# Fitting a nanobody to a bacterial cytochrome c

The site on this alphaproteobacterial cytochrome c poses a problem of mixed chemistry. It is made mostly of loops, where aromatic rings and a methionine lie among charged side chains and polar backbone groups. A binder has to cover the greasy parts while leaving the polar ones with partners or access to water.

Target sequence: MKKRNPQKNTMITLIILSVTPFMLCPYGFAGDREVYLKNCGVCHTLSPSAARRQGPPLNQIIGRKAGSIKDFPYSDGLRSADWQWSAKTLDRWLENPQGMVPDSYMMYSEKDAKIRQQIIKFLSSNPSS

Starting nanobody sequence: QVQLVESGGGLVQPGGSLRLSCAASGFTINIFTYSWVRQAPGEGFEWVSSIFPKGPTLDGDSAKGRFTTSRDDAKNTLYLQMSNLQPEDTGVYYCATLLPSSKGSPLFSWGQGTQVTVSS

The predicted pose of the binder on its target:
Amino acid sequence: MKKRNPQKNTMITLIILSVTPFMLCPYGFAGDREVYLKNCGVCHTLSPSAARRQGPPLNQIIGRKAGSIKDFPYSDGLRSADWQWSAKTLDRWLENPQGMVPDSYMMYSEKDAKIRQQIIKFLSSNPSS
Amino acid sequence: QVQLVESGGGLVQPGGSLRLSCAASGFTINIFTYSWVRQAPGEGFEWVSSIFPKGPTLDGDSAKGRFTTSRDDAKNTLYLQMSNLQPEDTGVYYCATLLPSSKGSPLFSWGQGTQVTVSS
Repeated sequence: MKKRNPQKNTMITLIILSVTPFMLCPYGFAGDREVYLKNCGVCHTLSPSAARRQGPPLNQIIGRKAGSIKDFPYSDGLRSADWQWSAKTLDRWLENPQGMVPDSYMMYSEKDAKIRQQIIKFLSSNPSS
Repeated sequence: QVQLVESGGGLVQPGGSLRLSCAASGFTINIFTYSWVRQAPGEGFEWVSSIFPKGPTLDGDSAKGRFTTSRDDAKNTLYLQMSNLQPEDTGVYYCATLLPSSKGSPLFSWGQGTQVTVSS
């Protein structure tokens, strides 16, 4: 009685329940781009001309003034920020956005310093996509 | 437990209107940003719009001028008012948010989706 839907249910279940098997696939370690896409790509684009997401584009983020994308609805705290994004400020931000800007709308925080450094290394390479 | 439930989908003719709802339970919505995303048959997910705390919205290109996203924090519910629907708008519509987690990685939460079908 399960023949028609087992692949769809299996694929959805495997994506949700089987994170471990694809981590053991022949790909080895995840590259910096893959780590970035997994953690950031749902909400952010790497091109200002791409379809918009929930967060602002992250192309050329190093050196950009925080809260500076025109017409993006930042929180008041981020809109009034007076720093530029750097490896150091991105590291503090990714570890605890609400600690850096209490009214931040970005709920992602990453406690694993290795993952934060992979994301920052990728963003520092000025990726375009 | 955190749950998002989409509703309000259905079959409409081209040019028609629908209002989708997303009822949230297990948390209050007032400090979170929410997104509407959709998936057409055989396609990937397309971001439709986002609504931010205090009510500002950011619309995707496909929604601009036709869809209105709103929130009623007292009812813990989000809405997508769709007008001038076309066959290309056919798909399953989801509401989604990022919730904080104790392990640092956020829980990206989705509802089960509601089907919108636009056909004559």

All structures and binding outcomes here are computational estimates, and none has been measured. Numbering is sequential along each chain and follows no antibody scheme. Each variant is built from and compared with the template, meaning the best design so far.

## CDR2 and the target's aromatic patch

The first variant combines Pro56Asn, Leu58Phe and Asp59Gly, and the modelled interaction is essentially unchanged. Asn56 only grazes the target's Pro73, against which the proline rested, while Phe58 adds Pro73 to the leucine's contacts with target Arg52 and Phe72. The Gly59 backbone and the binder's Asp61 engage that arginine, but binder Phe52 loses touch with Phe72. Gains and losses may cancel, and the template stays.

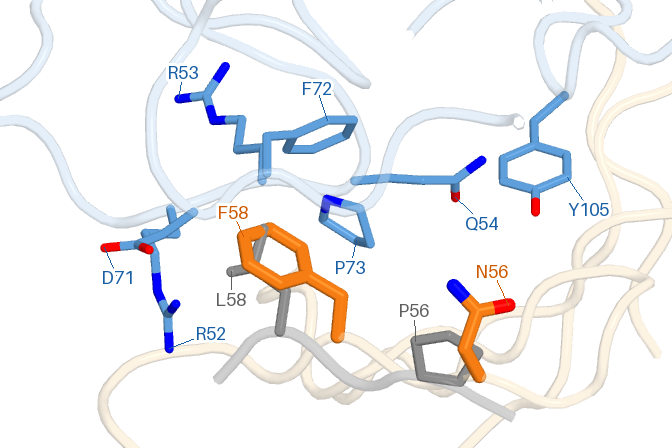
Leu58Phe and Pro56Asn near target Arg52, Phe72 and Pro73, with old side chains in gray, new ones in orange and target residues in blue. Each close-up shows one of several predicted models, with close polar atoms joined by dashes; the text goes by what most predictions agree on, which may be fewer bonds.

Phe52Tyr is predicted to stabilize the complex. The ring still lies against the target's Phe72, Pro73 and Tyr105, and the residue now hydrogen-bonds to the backbone of target Gln54. The binder moves, and its Ser50 draws away from Gln54. The added hydroxyl probably helps by satisfying a polar group without sacrificing aromatic packing. Tyr52 is carried forward.

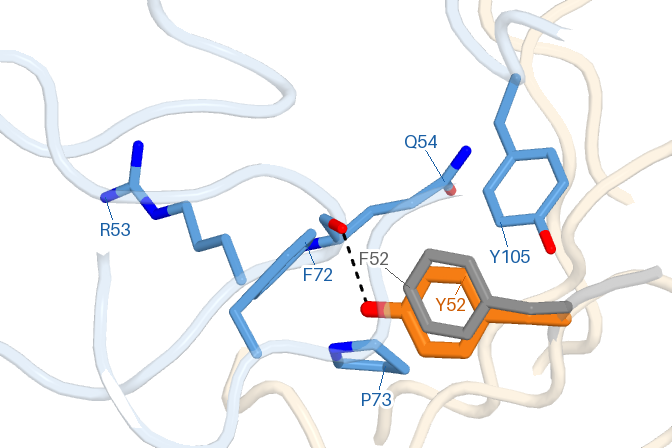
Phe52Tyr with target Gln54, Phe72, Pro73 and Tyr105.

## CDR1, CDR3 and the surface around target Gln54

With Thr33Val, Ser101Trp and Pro106Trp together, the modelled interaction gets stronger. In the repositioned binder, Val33 keeps the threonine's contact with target Gln54, adds a backbone hydrogen bond to it and reaches target Tyr105. Trp101 meets target Lys8, where the serine had no lasting partner. Trp106 retains target Tyr108 and trades Asn39 for Met107, hydrogen-bonding to the methionine's backbone. More buried nonpolar surface may explain the gain, though no single mutation can take the credit. All three enter the template.

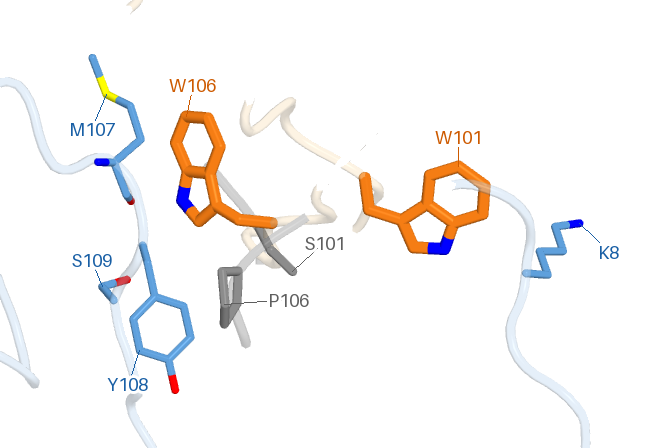
Pro106Trp and Ser101Trp near target Lys8, Met107 and Tyr108, with the old binder laid onto the new pose.

Ser35Ala, Ser50Ala and Phe108Asn together are expected to reduce affinity sharply. No reliable complex emerges, so only the old contacts can guide us. Ser35 hydrogen-bonds to target Gln54, which alanine's side chain cannot do, while Ser50 is marginal. Phe108 covers target Val42 and Cys43, a role that a small polar amide seems unlikely to fill. The mutations are dropped.

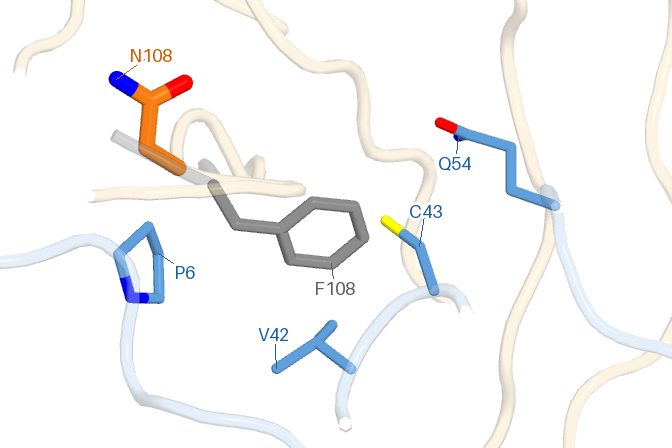
Phe108Asn near target Val42 and Cys43, with the variant laid onto the earlier design's pose.

Phe108Leu alone is far inferior by the score, and the model cannot place the binder with confidence. Leucine is still hydrophobic, so greasiness appears insufficient: target Val42 and Cys43 may need the reach and flat face of a ring. Phe108 stays.

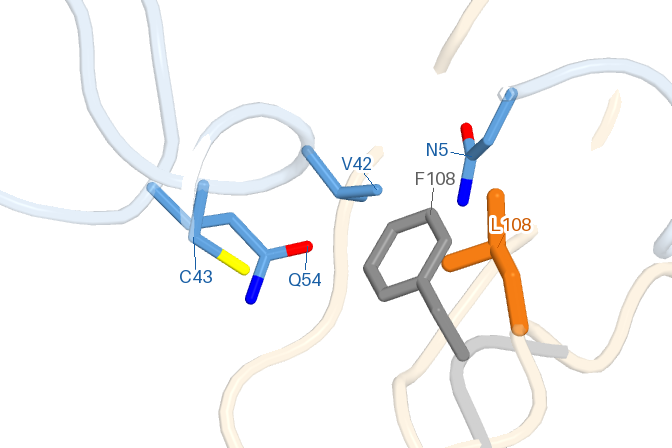
Phe108Leu beside target Val42, Cys43 and Gln54.

Ser35Asn is expected to enhance affinity. Both side chains hydrogen-bond to target Gln54, and as the binder resettles, its Val33 loses the backbone bond to that residue. The contacts alone do not explain the gain, although the longer amide may meet the glutamine at a better angle. Asn35 joins the template.

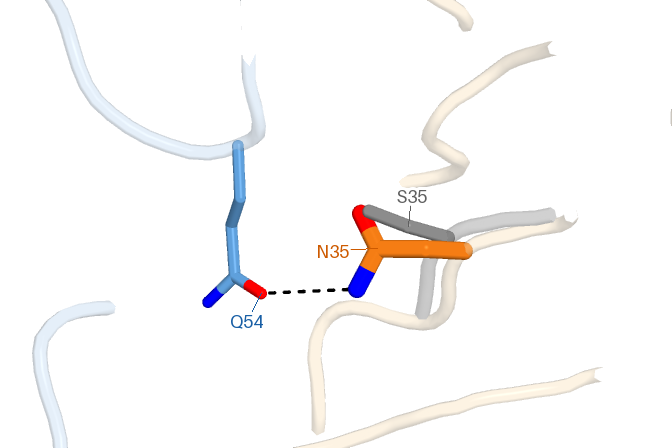
Ser35Asn and target Gln54.

Combining Gly104Arg, Phe108Ile and Ser109Thr makes the modelled interaction much weaker, leaving no dependable binding arrangement. In the template, Gly104 only brushes the target's Ser109, and the binder's own Ser109 has no regular partner. Losing the ring over target Val42 and Cys43 is the likeliest cause, given the leucine result, but replacing a flexible glycine could also hurt. None is kept.

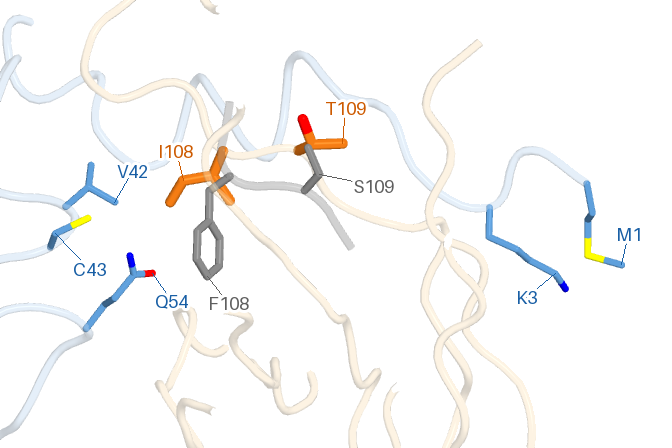
Phe108Ile and Ser109Thr with target Val42, Cys43 and Gln54.

Trp106Pro, a return to the starting residue, is predicted to destabilize the complex. The tryptophan's hydrogen bond and packing at target Met107 and Tyr108 give way to a proline contact with target Val42. The binder shifts so that its Pro100 and Trp101 reach Met107, the latter pairing backbone to backbone, but its Leu98 leaves Tyr108. Poorer coverage of that tyrosine may outweigh the gains. The template keeps Trp106.

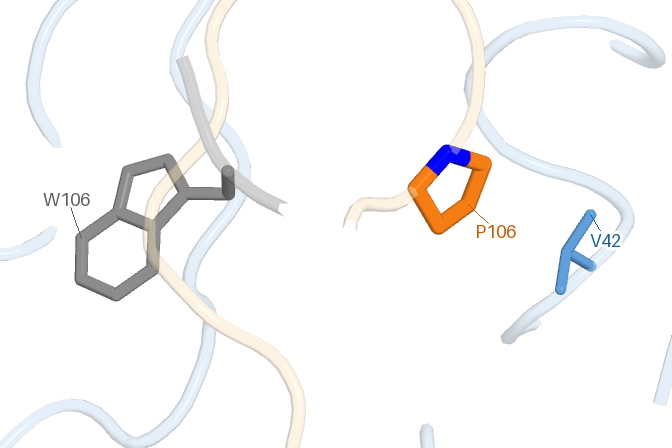
Trp106Pro and target Val42, with the old binder laid onto the new pose.

## Around the target's Tyr105 and Met107

The variant carrying Ile31Met, Tyr52Asn and Leu58Tyr is far inferior by the score and is set aside. It yields no credible complex. In the template, Ile31 touches target Met107, Leu58 lies against target Arg52, Phe72 and Pro73, and Tyr52 bridges the aromatic patch and the Gln54 backbone. Removing the tyrosine ring is a plausible cause, but the three effects cannot be separated.

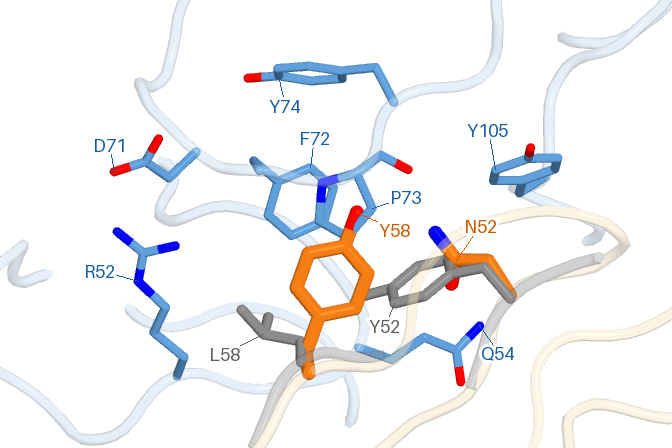
Leu58Tyr and Tyr52Asn near target Arg52, Phe72, Pro73 and Tyr105, with the variant laid onto the earlier design's pose.

After Ile31Leu, the modelled interaction gets weaker. Isoleucine sits against target Met107, whereas leucine only skims it and the binder moves. The two are isomers, so shape presumably matters, perhaps through how CDR1 seats itself. Ile31 is retained.

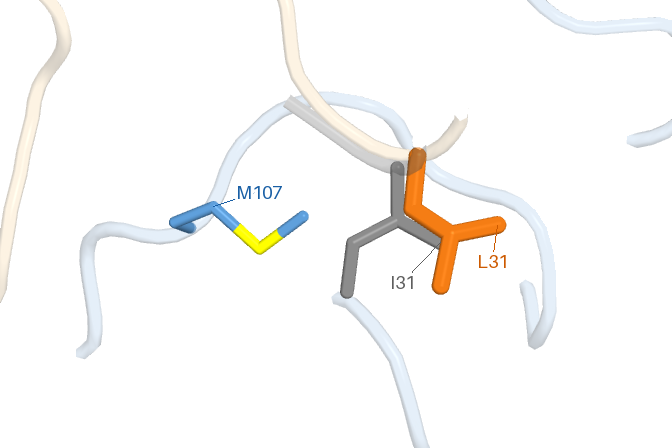
Ile31Leu beside target Met107.

Leu107Glu is predicted to destabilize the complex severely, and no trustworthy placement is found. The binder's Leu107 has no consistent target contact, so no lost interaction explains this. An indirect effect on the shape of this CDR3 is possible. The template is unchanged.

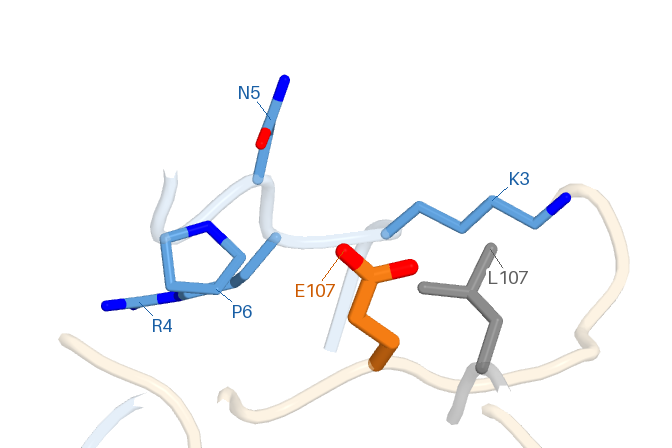
Leu107Glu near target Lys3, Arg4, Asn5 and Pro6, with the variant laid onto the earlier design's pose.

For Tyr52Asp, the expected loss of affinity is large, again without a convincing complex. Aspartate cannot span target Phe72, Pro73 and Tyr105 as tyrosine does, and it would bring a charge to a largely nonpolar patch. Either could account for the result, and Tyr52 stays.

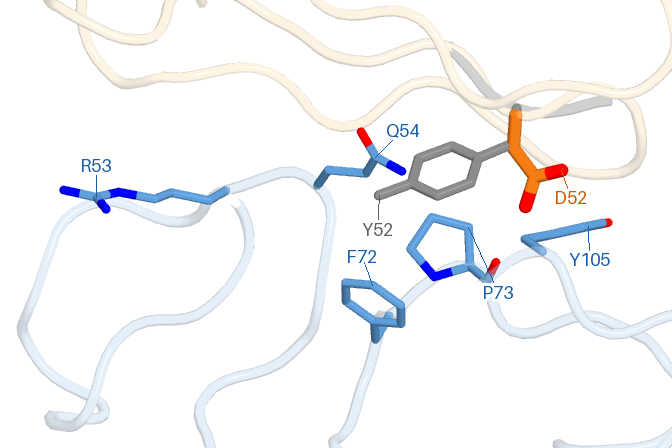
Tyr52Asp among target Gln54, Phe72, Pro73 and Tyr105, with the variant laid onto the earlier design's pose.

## CDR3, CDR2 and the edges of the site

Trp106Pro and Leu107Glu together are superior by the score, although each alone was inferior on this same template. Pro106 gives up the tryptophan's hold on target Met107 but keeps Tyr108 and adds Asn39. In the new arrangement, the binder's Trp101 pairs its backbone with those of target Met107 and Ser109, and its Ser105 reaches target Lys38. Glu107, like the leucine, has no persistent partner. The pair probably lets CDR3 settle in a way that neither permits alone, which shows why single mutations cannot simply be added up. Both are carried forward.

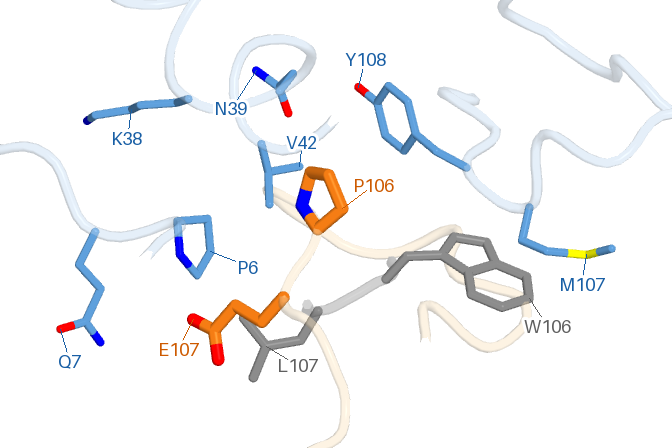
Trp106Pro and Leu107Glu near target Lys38, Asn39, Met107 and Tyr108.

Ser102Arg is expected to reduce affinity. The serine lightly touches target Ser109 and Lys111, while the arginine finds no stable partner, and the binder's Trp101 loses its backbone bond to target Ser109. The bulky, charged side chain may disturb the neighbouring backbone pairing. Ser102 remains.

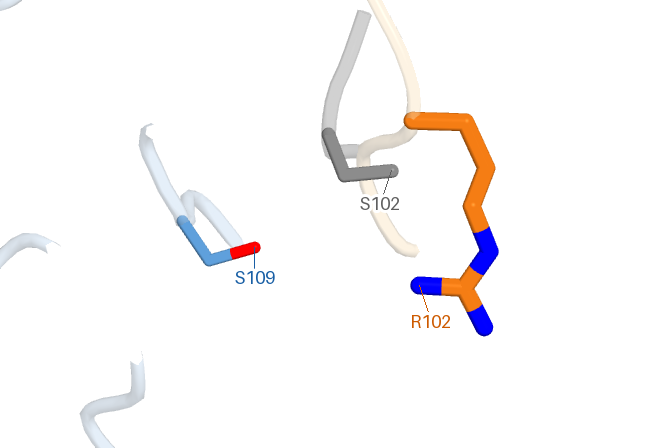
Ser102Arg and target Ser109.

With Ser50Thr, Lys54Ile and Ser102Arg, the modelled interaction becomes far weaker, and the binder's position is unresolved. Isoleucine cannot replace the salt bridge from binder Lys54 to target Asp76, and threonine adds bulk where Ser50 just reaches target Gln54. Since Arg102 is already unfavourable alone, the salt bridge's share is uncertain. All three are discarded.

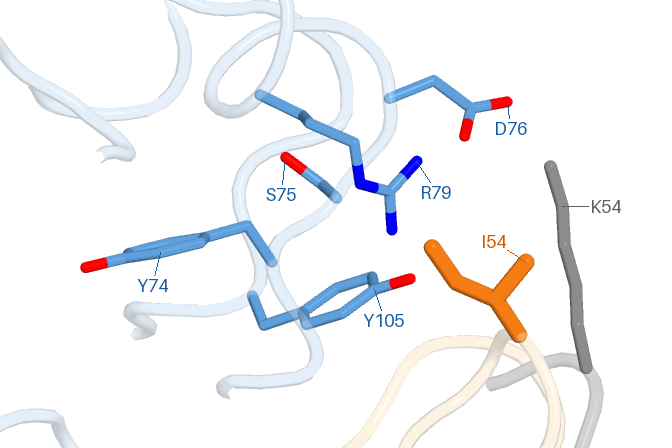
Lys54Ile near target Asp76, with the variant laid onto the earlier design's pose.

Ile31Phe leaves the predicted stability of the complex about where it was. The ring makes only glancing contact with target Met107, as leucine did on an earlier template, so loosening this contact does not always carry a cost. The template keeps isoleucine.

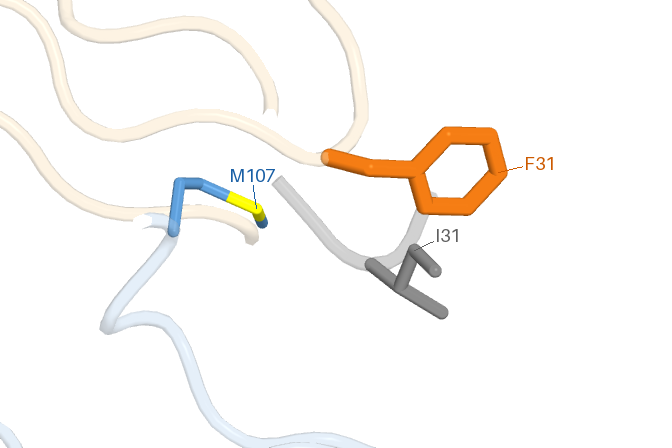
Ile31Phe beside target Met107.

## What this target wants from a binder

The best design carries Thr33Val, Ser35Asn, Phe52Tyr, Ser101Trp and Leu107Glu, with Pro106 restored. It is far superior to the start by the score, and its interface is predicted with confidence.

Final nanobody sequence: QVQLVESGGGLVQPGGSLRLSCAASGFTINIFVYNWVRQAPGEGFEWVSSIYPKGPTLDGDSAKGRFTTSRDDAKNTLYLQMSNLQPEDTGVYYCATLLPWSKGSPEFSWGQGTQVTVSS

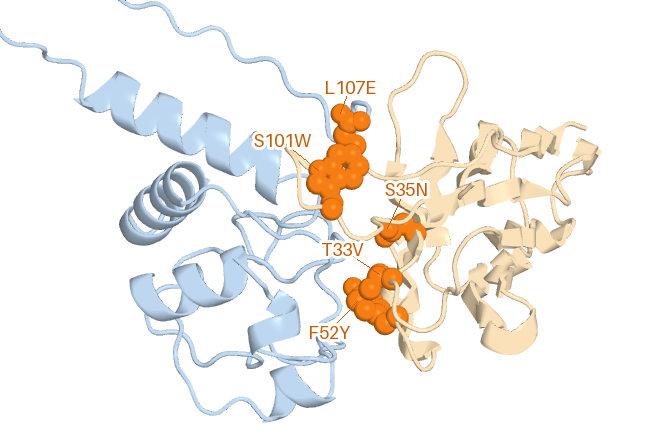
The whole final complex, with the target pale blue, the binder pale orange and side chains that differ from the start as orange spheres.

The predictions favor two aromatic anchors on the binder. Tyr52 covers target Phe72, Pro73 and Tyr105 while bonding to the Gln54 backbone, and Phe108 covers target Val42 and Cys43. They also favor an amide at binder position 35, facing target Gln54, and a CDR3 that pairs the Trp101 backbone with target Met107 and Ser109, apparently helped by Pro106 and Glu107 together.

Nonpolar binder residues complete the surface: Ile31, Phe32 and Leu98 at target Met107, Val33 at Tyr105, and Leu58 at Phe72 and Pro73. The salt bridge from binder Lys54 to target Asp76 looks worth keeping, though it is never tested alone.

The predictions argue against small polar or acidic residues at binder position 52, losing the ring at 108, arginine at 102 and leucine at 31. They also discourage introducing either Pro106 or Glu107 without the other into a loop carrying Trp106 and Leu107.